# Mutating a nanobody against a Cytophagales TPR protein

The target was a TPR repeat-containing protein from Cytophagales.

Target sequence: MKRIWSTHWLVLGILLVFSACSSDSQSEKGDVLFKRGDYEAAIVAYSSFLETKPKNVKALYNRGRAYEELGSFEQAEKDFLDALNLDKRNTQVMLSLSNLYQKQKNHTNALLYADYAVETPGAPAMAYFMKGRALHQLGNTDEAYKDYSTAIKMDKDFAEAFFYRGMLKLATDKKKAGCDDLALAAKLNFPEATTAIEKFCK

Starting nanobody, numbered sequentially rather than by an antibody scheme: QVQLQESGGGLVQPGGSLRLSCAASGFTSSWPALSWVRQAPGEGREWVSSIATRSGRKYYADSVKGRFTIARDNVKNTLYLLMDSLKSDDTAVYYCARFGRRGGQNSWGQGTQVTVSS

Folding the sequences together gives this model.
Amino acid sequence: MKRIWSTHWLVLGILLVFSACSSDSQSEKGDVLFKRGDYEAAIVAYSSFLETKPKNVKALYNRGRAYEELGSFEQAEKDFLDALNLDKRNTQVMLSLSNLYQKQKNHTNALLYADYAVETPGAPAMAYFMKGRALHQLGNTDEAYKDYSTAIKMDKDFAEAFFYRGMLKLATDKKKAGCDDLALAAKLNFPEATTAIEKFCK
Amino acid sequence: QVQLQESGGGLVQPGGSLRLSCAASGFTSSWPALSWVRQAPGEGREWVSSIATRSGRKYYADSVKGRFTIARDNVKNTLYLLMDSLKSDDTAVYYCARFGRRGGQNSWGQGTQVTVSS
Repeated sequence: MKRIWSTHWLVLGILLVFSACSSDSQSEKGDVLFKRGDYEAAIVAYSSFLETKPKNVKALYNRGRAYEELGSFEQAEKDFLDALNLDKRNTQVMLSLSNLYQKQKNHTNALLYADYAVETPGAPAMAYFMKGRALHQLGNTDEAYKDYSTAIKMDKDFAEAFFYRGMLKLATDKKKAGCDDLALAAKLNFPEATTAIEKFCK
Repeated sequence: QVQLQESGGGLVQPGGSLRLSCAASGFTSSWPALSWVRQAPGEGREWVSSIATRSGRKYYADSVKGRFTIARDNVKNTLYLLMDSLKSDDTAVYYCARFGRRGGQNSWGQGTQVTVSS
């Protein structure tokens, strides 16, 4: 009786999970292709899925990511903005928009989407790092320093945050502290830190 | 379509004050923020300040921090830049800008000239 009842529960649980997985599995072909680096084929698979499920946030986001990998930044932006409009508190989409604008040197829009991400509950260390990066490029060194330091406090192995905080300290006349941060970034295998140490810390 | 119109520039002595205004028409609450940028003759555009409308956070370039204040009037849909302790280095055309709807291109108005000279 326990085995039969556990088997009935497992069968029902499998069916419910299978039904939910079946809905997501129509986009899984795109995910497999994306992981292989086959971004054009991934876009085709996601686009086919989105013809039947046009408001699927995950598929819009993943197609946007595939477009971004191909350098199709306008299409990536559209997919990310559509995804964010459907799920307005999606931190992952906010950070992808921030990164997309950073790649295009649109630091004001990079800041705005990183600001949205840090104001969302459960904001990751990456959100603070990206906010700091945008502020650094815009010329707000005090807030950039605070944001890099927050990212490092949340993730003590955040090599890139050490690197950019180090570069910030160099640019704000704090050479010794900046070179210490660069040394930590290099120890954490951030290769640009080695070049920067050679140039600015000898 | 969002249209931006800056006003409030002028000639002022060092240490003086000005208030710039940016009237935004067609702007909706879905737009995340407005910014002030400036361009001195022969130079690129320099970011001055932003306010994130969702968080209310105000951000300033180091060159203006403590002297300039960004403010927004949501009823009038107007962005302000209150400028105190003006220096000759603040001489520029000031634009308000929004992040672009597509393609990432910012829109600016015609700008307003601020000239700080004795």

None of these binders was made or assayed, so every structure and binding effect is a prediction.

## Trial 1: W31F and R101M

In the starting binder, W31 in CDR1 only grazed target Y116, and R101 in CDR3 only grazed target L81. Grafting W31F and R101M onto this design improved its predicted grip, and the variant became the running best.

F31 made no lasting contact, whereas M101 settled against target F73, E77, L100, Y101 and Q104. The binder's backbone at F99 and G100 also gained hydrogen bonds to target N109 and N106, respectively. Flexible, nonpolar methionine probably suited this partly hydrophobic patch, although neither mutation was tested alone.

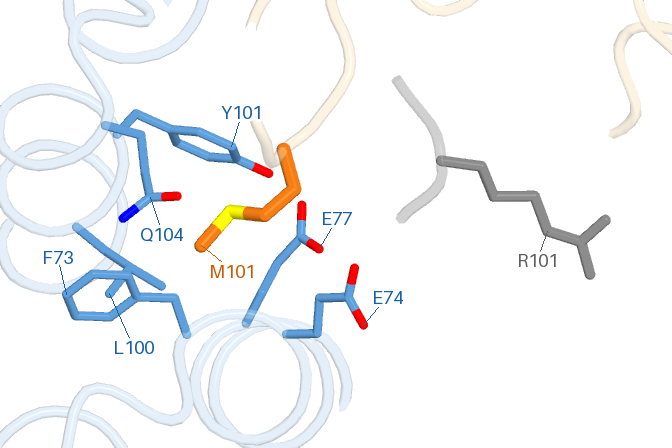
R101M with target F73, E74, E77, L100, Y101 and Q104, showing the old side chain in gray, the new in orange and target residues in blue. Throughout, dashed lines are the polar contacts of just the one model drawn; the description keeps to bonds found in a majority of the models.

## Trial 2: P32L and M101R

Binder P32 in CDR1 brushed target L112 and Y116, while M101 occupied the patch around target F73. The P32L/M101R variant lost a great deal of predicted affinity and was dropped.

No reliable binding geometry emerged, so contacts could not explain the loss. Removing proline may have loosened CDR1 just as the methionine packing disappeared.

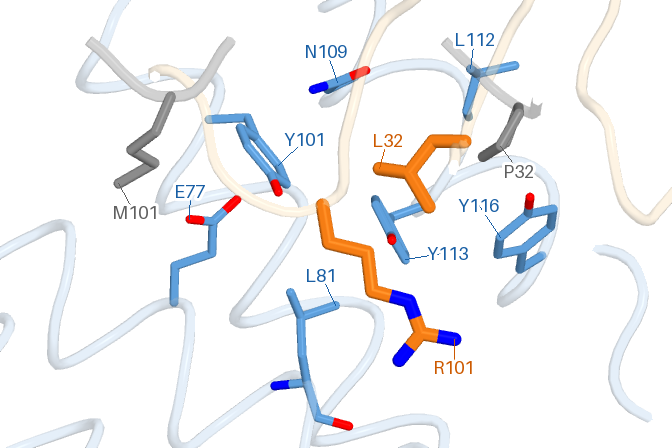
P32L and M101R on the earlier pose, with target E77, Y101, L112 and Y116.

## Trial 3: S55T and M101R

Binder S55 in CDR2 hydrogen-bonded to target D115 and rested against E119; M101 lay on its patch. Should S55T and M101R be adopted, the prediction was that the target would be held more weakly, so neither was kept.

T55 preserved the serine's contacts, but R101 merely skimmed target E77, L81 and Y101, and binder R102 lost its salt bridge to target E74. That made arginine the likelier culprit.

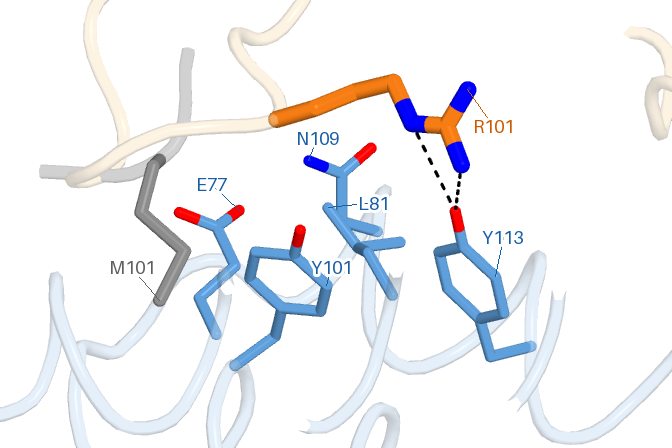
M101R with target E77, L81, Y101, N109 and Y113.

## Trial 4: S35A and Y59T

Binder S35 in CDR1 lightly touched target T108. Y59 in CDR2 lay against target L111, D115, K131 and L135, hydrogen-bonding to both charged residues. It seemed from the prediction that the S35A/Y59T variant bound far less strongly than the running best.

The discarded variant had no trustworthy pose. Threonine was probably too short to replace both the tyrosine's ring and its distant hydroxyl, though S35A may have contributed.

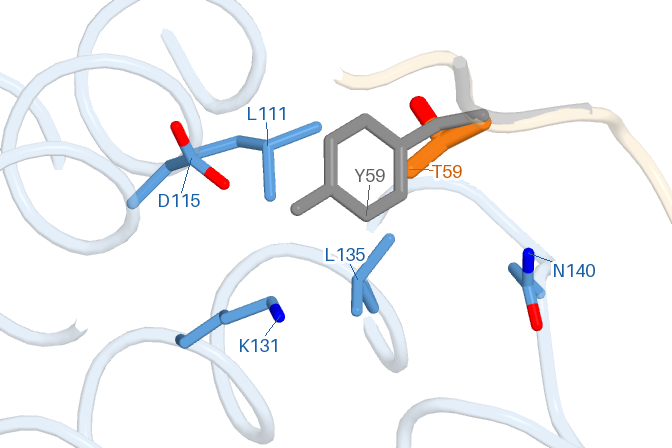
Y59T on the earlier pose, with target L111, D115, K131 and L135.

## Trial 5: R54D and M101R

Binder R54 in CDR2 hydrogen-bonded to the backbone of target K88 and leaned on Y116, while M101 covered its hydrophobic patch. Grafting R54D and M101R onto the running best greatly loosened its modelled grip, and the pair was rejected.

The binder could not be placed with confidence. Two loops had changed at once, leaving each mutation's share unknown.

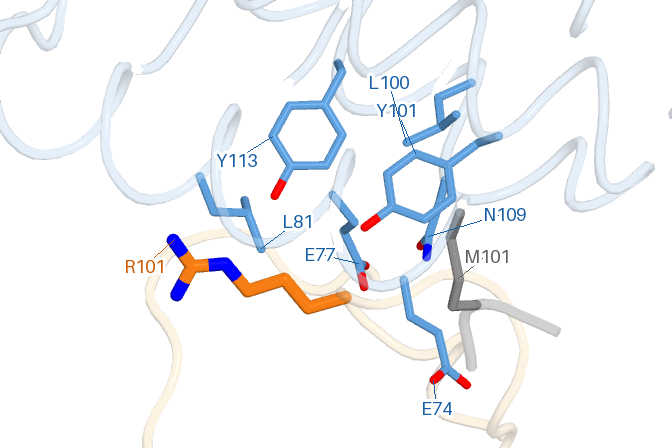
M101R on the earlier pose, with target E74, E77, L100 and Y101.

## Trial 6: R54I and G100Y

Binder R54 contacted target K88 and Y116, and G100 in CDR3 made a backbone hydrogen bond to target N106. The R54I/G100Y variant lost much of its computed affinity and was set aside.

I54 still rested on target Y116, but Y100 found no stable partner. Binder M101 lost target L100, and R102 lost target E74. A bulky residue in place of glycine may have distorted CDR3, while isoleucine could not supply the arginine's hydrogen bond.

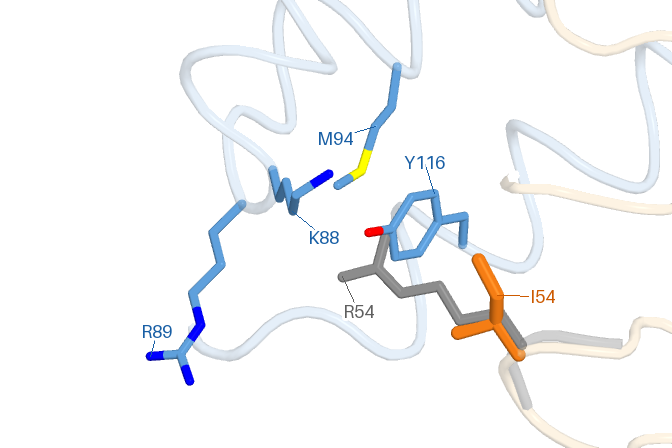
R54I with target K88, R89, M94 and Y116.

## Trial 7: S35R and R57K

Binder S35 grazed target T108, while R57 in CDR2 formed a salt bridge with target D115, close to the positive K131. Were S35R and R57K adopted, the target would be expected to be held far more weakly. The running best stood.

There was no dependable pose to inspect. Arginine may have crowded the small serine's site, or the shorter lysine may have bridged less well.

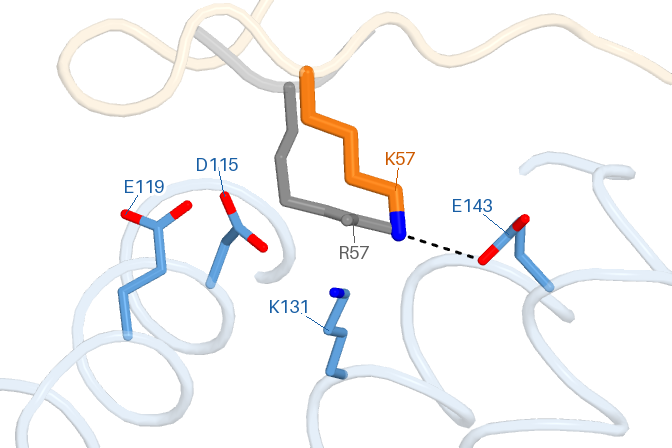
R57K with target D115, E119, K131 and E143.

## Trial 8: G103A and Q105D

Neither G103 nor Q105 in the binder's CDR3 touched the target consistently. The G103A/Q105D variant seemed, as modelled, to bind more strongly than the running best, and both mutations were carried forward.

The contacts did not explain the gain. A103 had no steady partner, and D105 sat near the likewise negative target E74. Elsewhere, binder W47 gained packing against target N140, and binder R54 approached the positive target R89. Alanine might have steadied the loop, but that was only a guess.

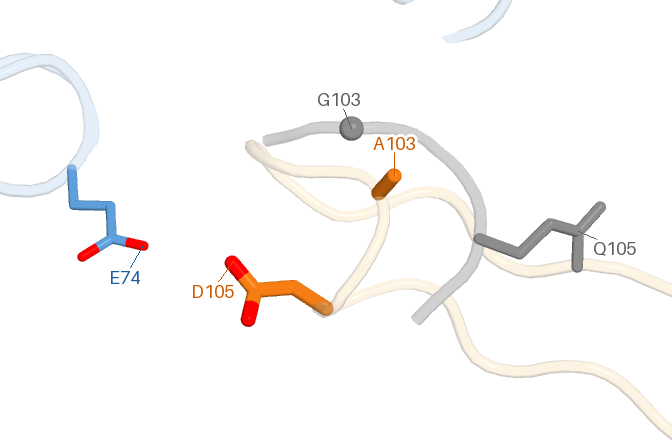
G103A and Q105D with target E74.

## Trial 9: R54K and M101R

Binder R54 now hydrogen-bonded to target T120 as well as K88 and rested on Y116, while the patch under M101 included target E74. Grafting R54K and M101R onto the running best sharply weakened its predicted grip, so both were dropped.

The pose shifted. K54 retained only the contact with target Y116, and R101 just brushed target E77, L81, Y101 and Y113. Lysine preserved the charge without the hydrogen bonds, which probably compounded the lost methionine packing.

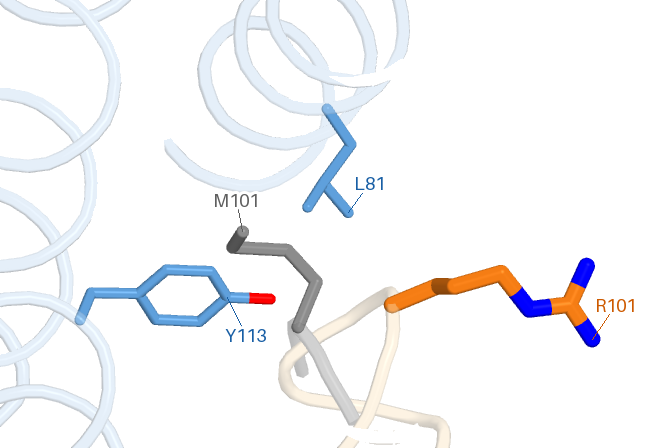
M101R with target L81 and Y113.

## Trial 10: T53R and M101Y

Binder T53 in CDR2 hydrogen-bonded to target Y116, and M101 remained on its patch. The T53R/M101Y variant suffered a large loss of predicted affinity and was not kept.

R53 made no persistent contact, and the new tyrosine scarcely reached target E77 and Y101. A rigid ring apparently fitted less well than flexible methionine, although the missing threonine hydrogen bond could also have mattered.

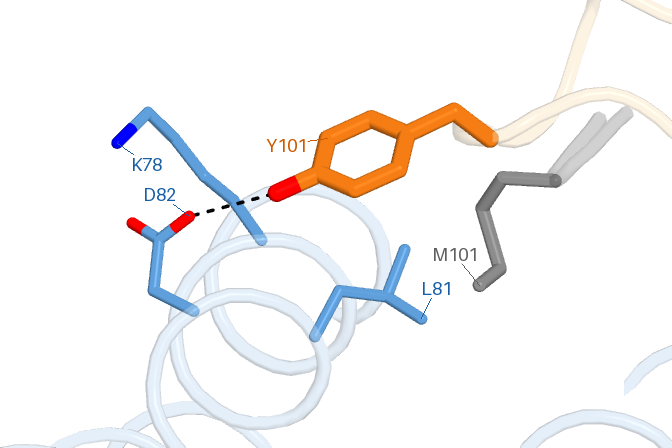
M101Y with target K78, L81 and D82.

## Trial 11: S50N and M101R

Binder S50 in CDR2 had a marginal contact with target T108, while M101 sat among target F73, L100 and their neighbors. Should S50N and M101R be adopted, the computed hold on the target would be much weaker, so the running best stayed.

N50 only grazed target L111, and R101 offered just a backbone hydrogen bond to target N109. Binder S55 switched its hydrogen bond from target D115 to E119. These rearrangements apparently could not repay the lost packing.

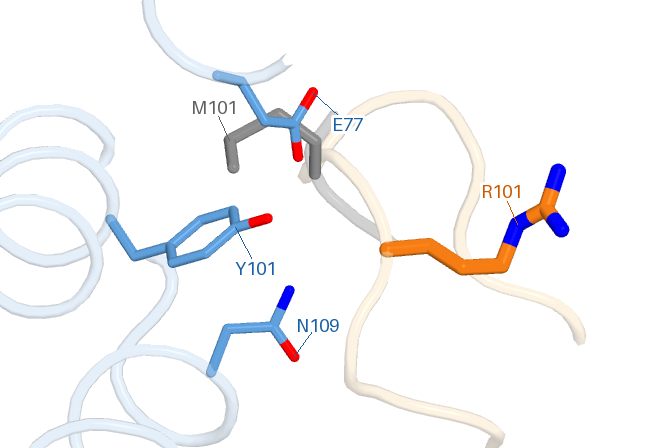
M101R with target E77, Y101 and N109.

## Trial 12: F99R and M101R

Binder F99 in CDR3 rested on target T108 and made a backbone hydrogen bond to N109, while M101 held its patch. It seemed that the modelled F99R/M101R variant bound far less strongly than the running best, and it was rejected.

In a shifted pose, R99 lay against target Y113 and R101 formed a salt bridge with target E77. Charged groups must shed water to pair, so that bridge was plausibly a poor trade for nonpolar contacts.

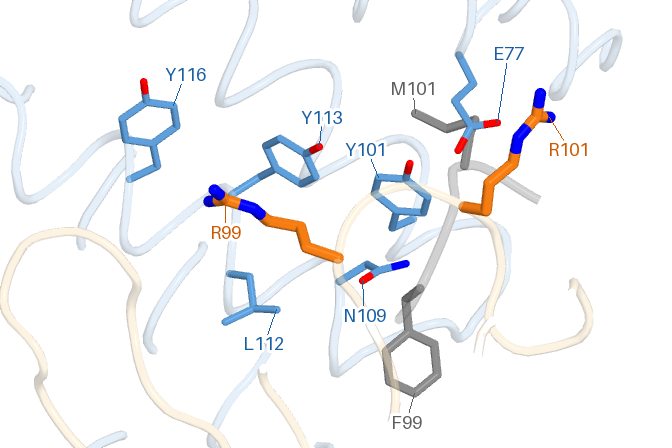
F99R and M101R with target E77, Y101, N109 and Y113.

## Trial 13: T53M and F99T

Binder T53 hydrogen-bonded to target Y116, and F99 engaged target T108 and N109. Grafting T53M and F99T onto the running best greatly loosened its computed grip. Neither was retained.

M53 had no stable contact, T99 hardly reached the phenylalanine's former partners, and binder M101 lost target F73. The ring may have supported CDR3, and methionine lacked the hydroxyl that T53 had offered.

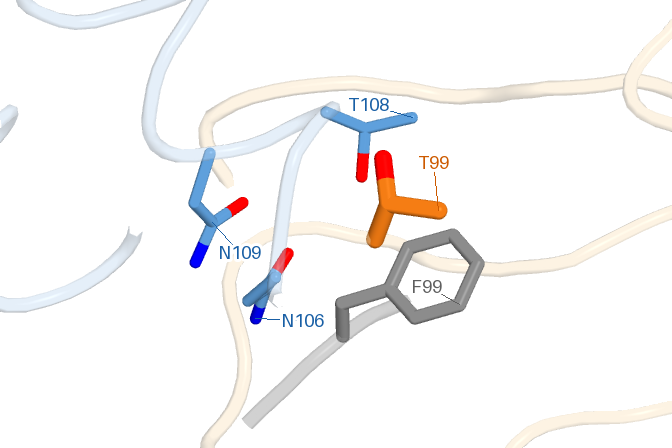
F99T with target N106, T108 and N109.

## Trial 14: G100P and R102F

In CDR3, binder G100 hydrogen-bonded through its backbone to target N106, and R102 formed a salt bridge with target E74. The G100P/R102F variant lost predicted affinity by a wide margin and was discarded.

It took a different pose, with P100 against target Y113 and F102 against target N85 and K88. Proline restricts the backbone and has no amide hydrogen, so together with the lost charge it probably undid the loop's earlier fit.

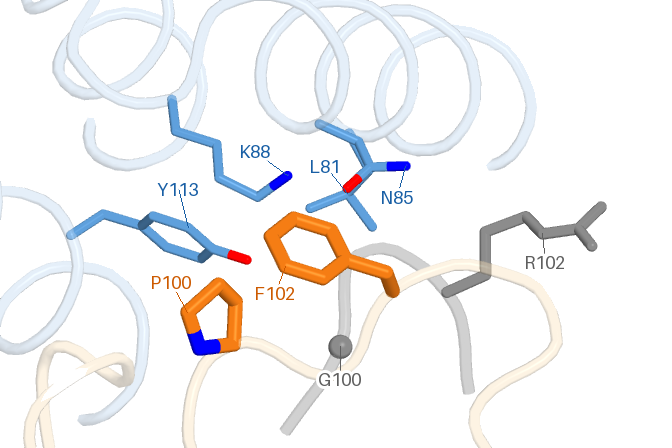
G100P and R102F with target L81, N85, K88 and Y113.

## Trial 15: A52R and R54D

Binder A52 in CDR2 rested against target D115. R54 contacted target K88, Y116 and T120 but lay near the positive R89. Should A52R and R54D be adopted, the target was predicted to be held more tightly, and this variant became the running best.

The pose shifted, and R52 lay along target L112 and Y116 while forming salt bridges with D115 and E119. D54 only brushed target Y116. Binder P32 gained packing on target L112, and S55 lost its contacts with target D115 and E119.

Arginine probably suited this site because it offered both nonpolar surface and acidic partners. R54D may have relieved repulsion from target R89, but it had fared badly alongside M101R, and neither mutation was isolated.

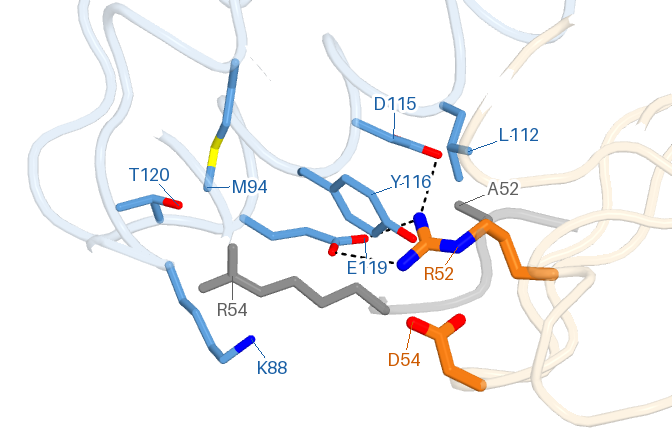
A52R and R54D with target L112, D115, Y116 and E119.

## Trial 16: S50T and A103R

Binder S50 skimmed target T108, while A103 now rested on target Y101 and made a backbone hydrogen bond to E77. It seemed from the computation that the S50T/A103R variant bound less strongly than the running best, so it was dropped.

T50 had no consistent contact. R103 kept the backbone bond but exchanged target Y101 for packing and a hydrogen bond with Q104. A small methyl against the aromatic ring may have been worth more.

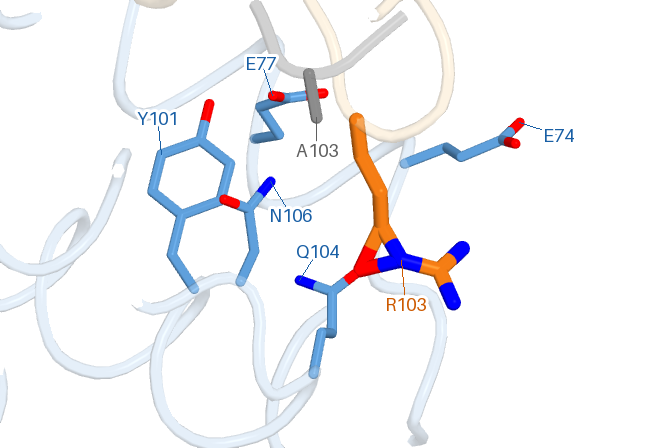
A103R with target E74, E77, Y101 and Q104.

## Trial 17: R52K and R102Y

Binder R52 bridged target D115 and E119 while lying on L112 and Y116, and R102 now leaned on target L81. Grafting R52K and R102Y onto the running best severely weakened its predicted grip, and both were rejected.

No credible pose was available to explain why. Lysine may have failed to span both acids as arginine's broad guanidinium group had, though R102Y could have shared the blame.

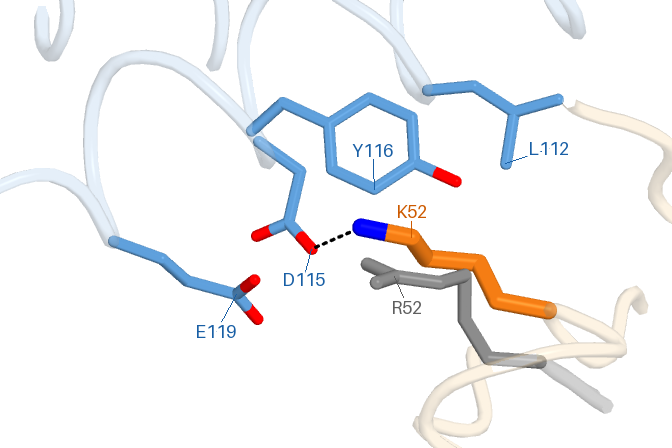
R52K with target L112, D115, Y116 and E119.

## The resulting design

The overall best came from trial 15 and carried W31F, A52R, R54D, R101M, G103A and Q105D. It had a confidently modelled interface and was predicted to bind far better than the start.

Final sequence: QVQLQESGGGLVQPGGSLRLSCAASGFTSSFPALSWVRQAPGEGREWVSSIRTDSGRKYYADSVKGRFTIARDNVKNTLYLLMDSLKSDDTAVYYCARFGMRAGDNSWGQGTQVTVSS

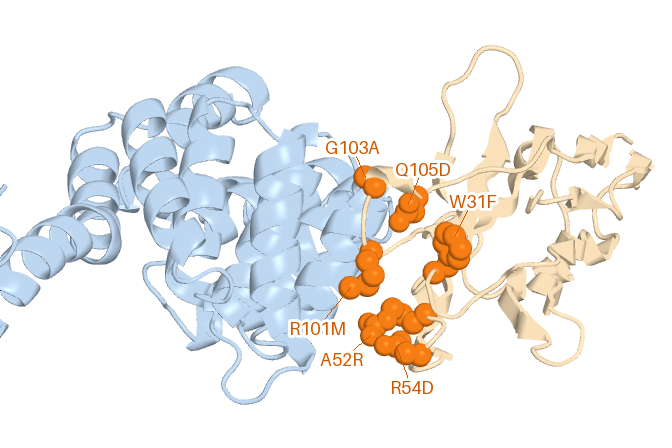
The final complex, with the target pale blue, the binder pale orange and the mutated side chains as orange spheres.

## What this target wants from a binder

In CDR2, the predictions favored side chains that combined packing with polar bonds: arginine at 52 for target D115 and E119, and tyrosine at 59 for target L111, D115, K131 and L135. Binder framework residues W47, Y60, D62 and K65 held the target's stretch from L138 to D142, though they were never varied.

In CDR3, they favored an aromatic F99, a compact G100, a flexible nonpolar M101 and a small A103, with R102 retained. In the final pose, M101 lay against target Y113, and the loop's backbone hydrogen-bonded to target E77, Y101, N109 and Y113, suggesting that loop shape mattered alongside side-chain chemistry.

The predictions argued most consistently against restoring arginine at binder position 101. Variants with tyrosine or proline at 100, tyrosine at 101, replacements for T53, Y59 or F99, or lysine in place of a CDR2 arginine also fared poorly. Because mutations always came in pairs, each of these single-position preferences remained an inference.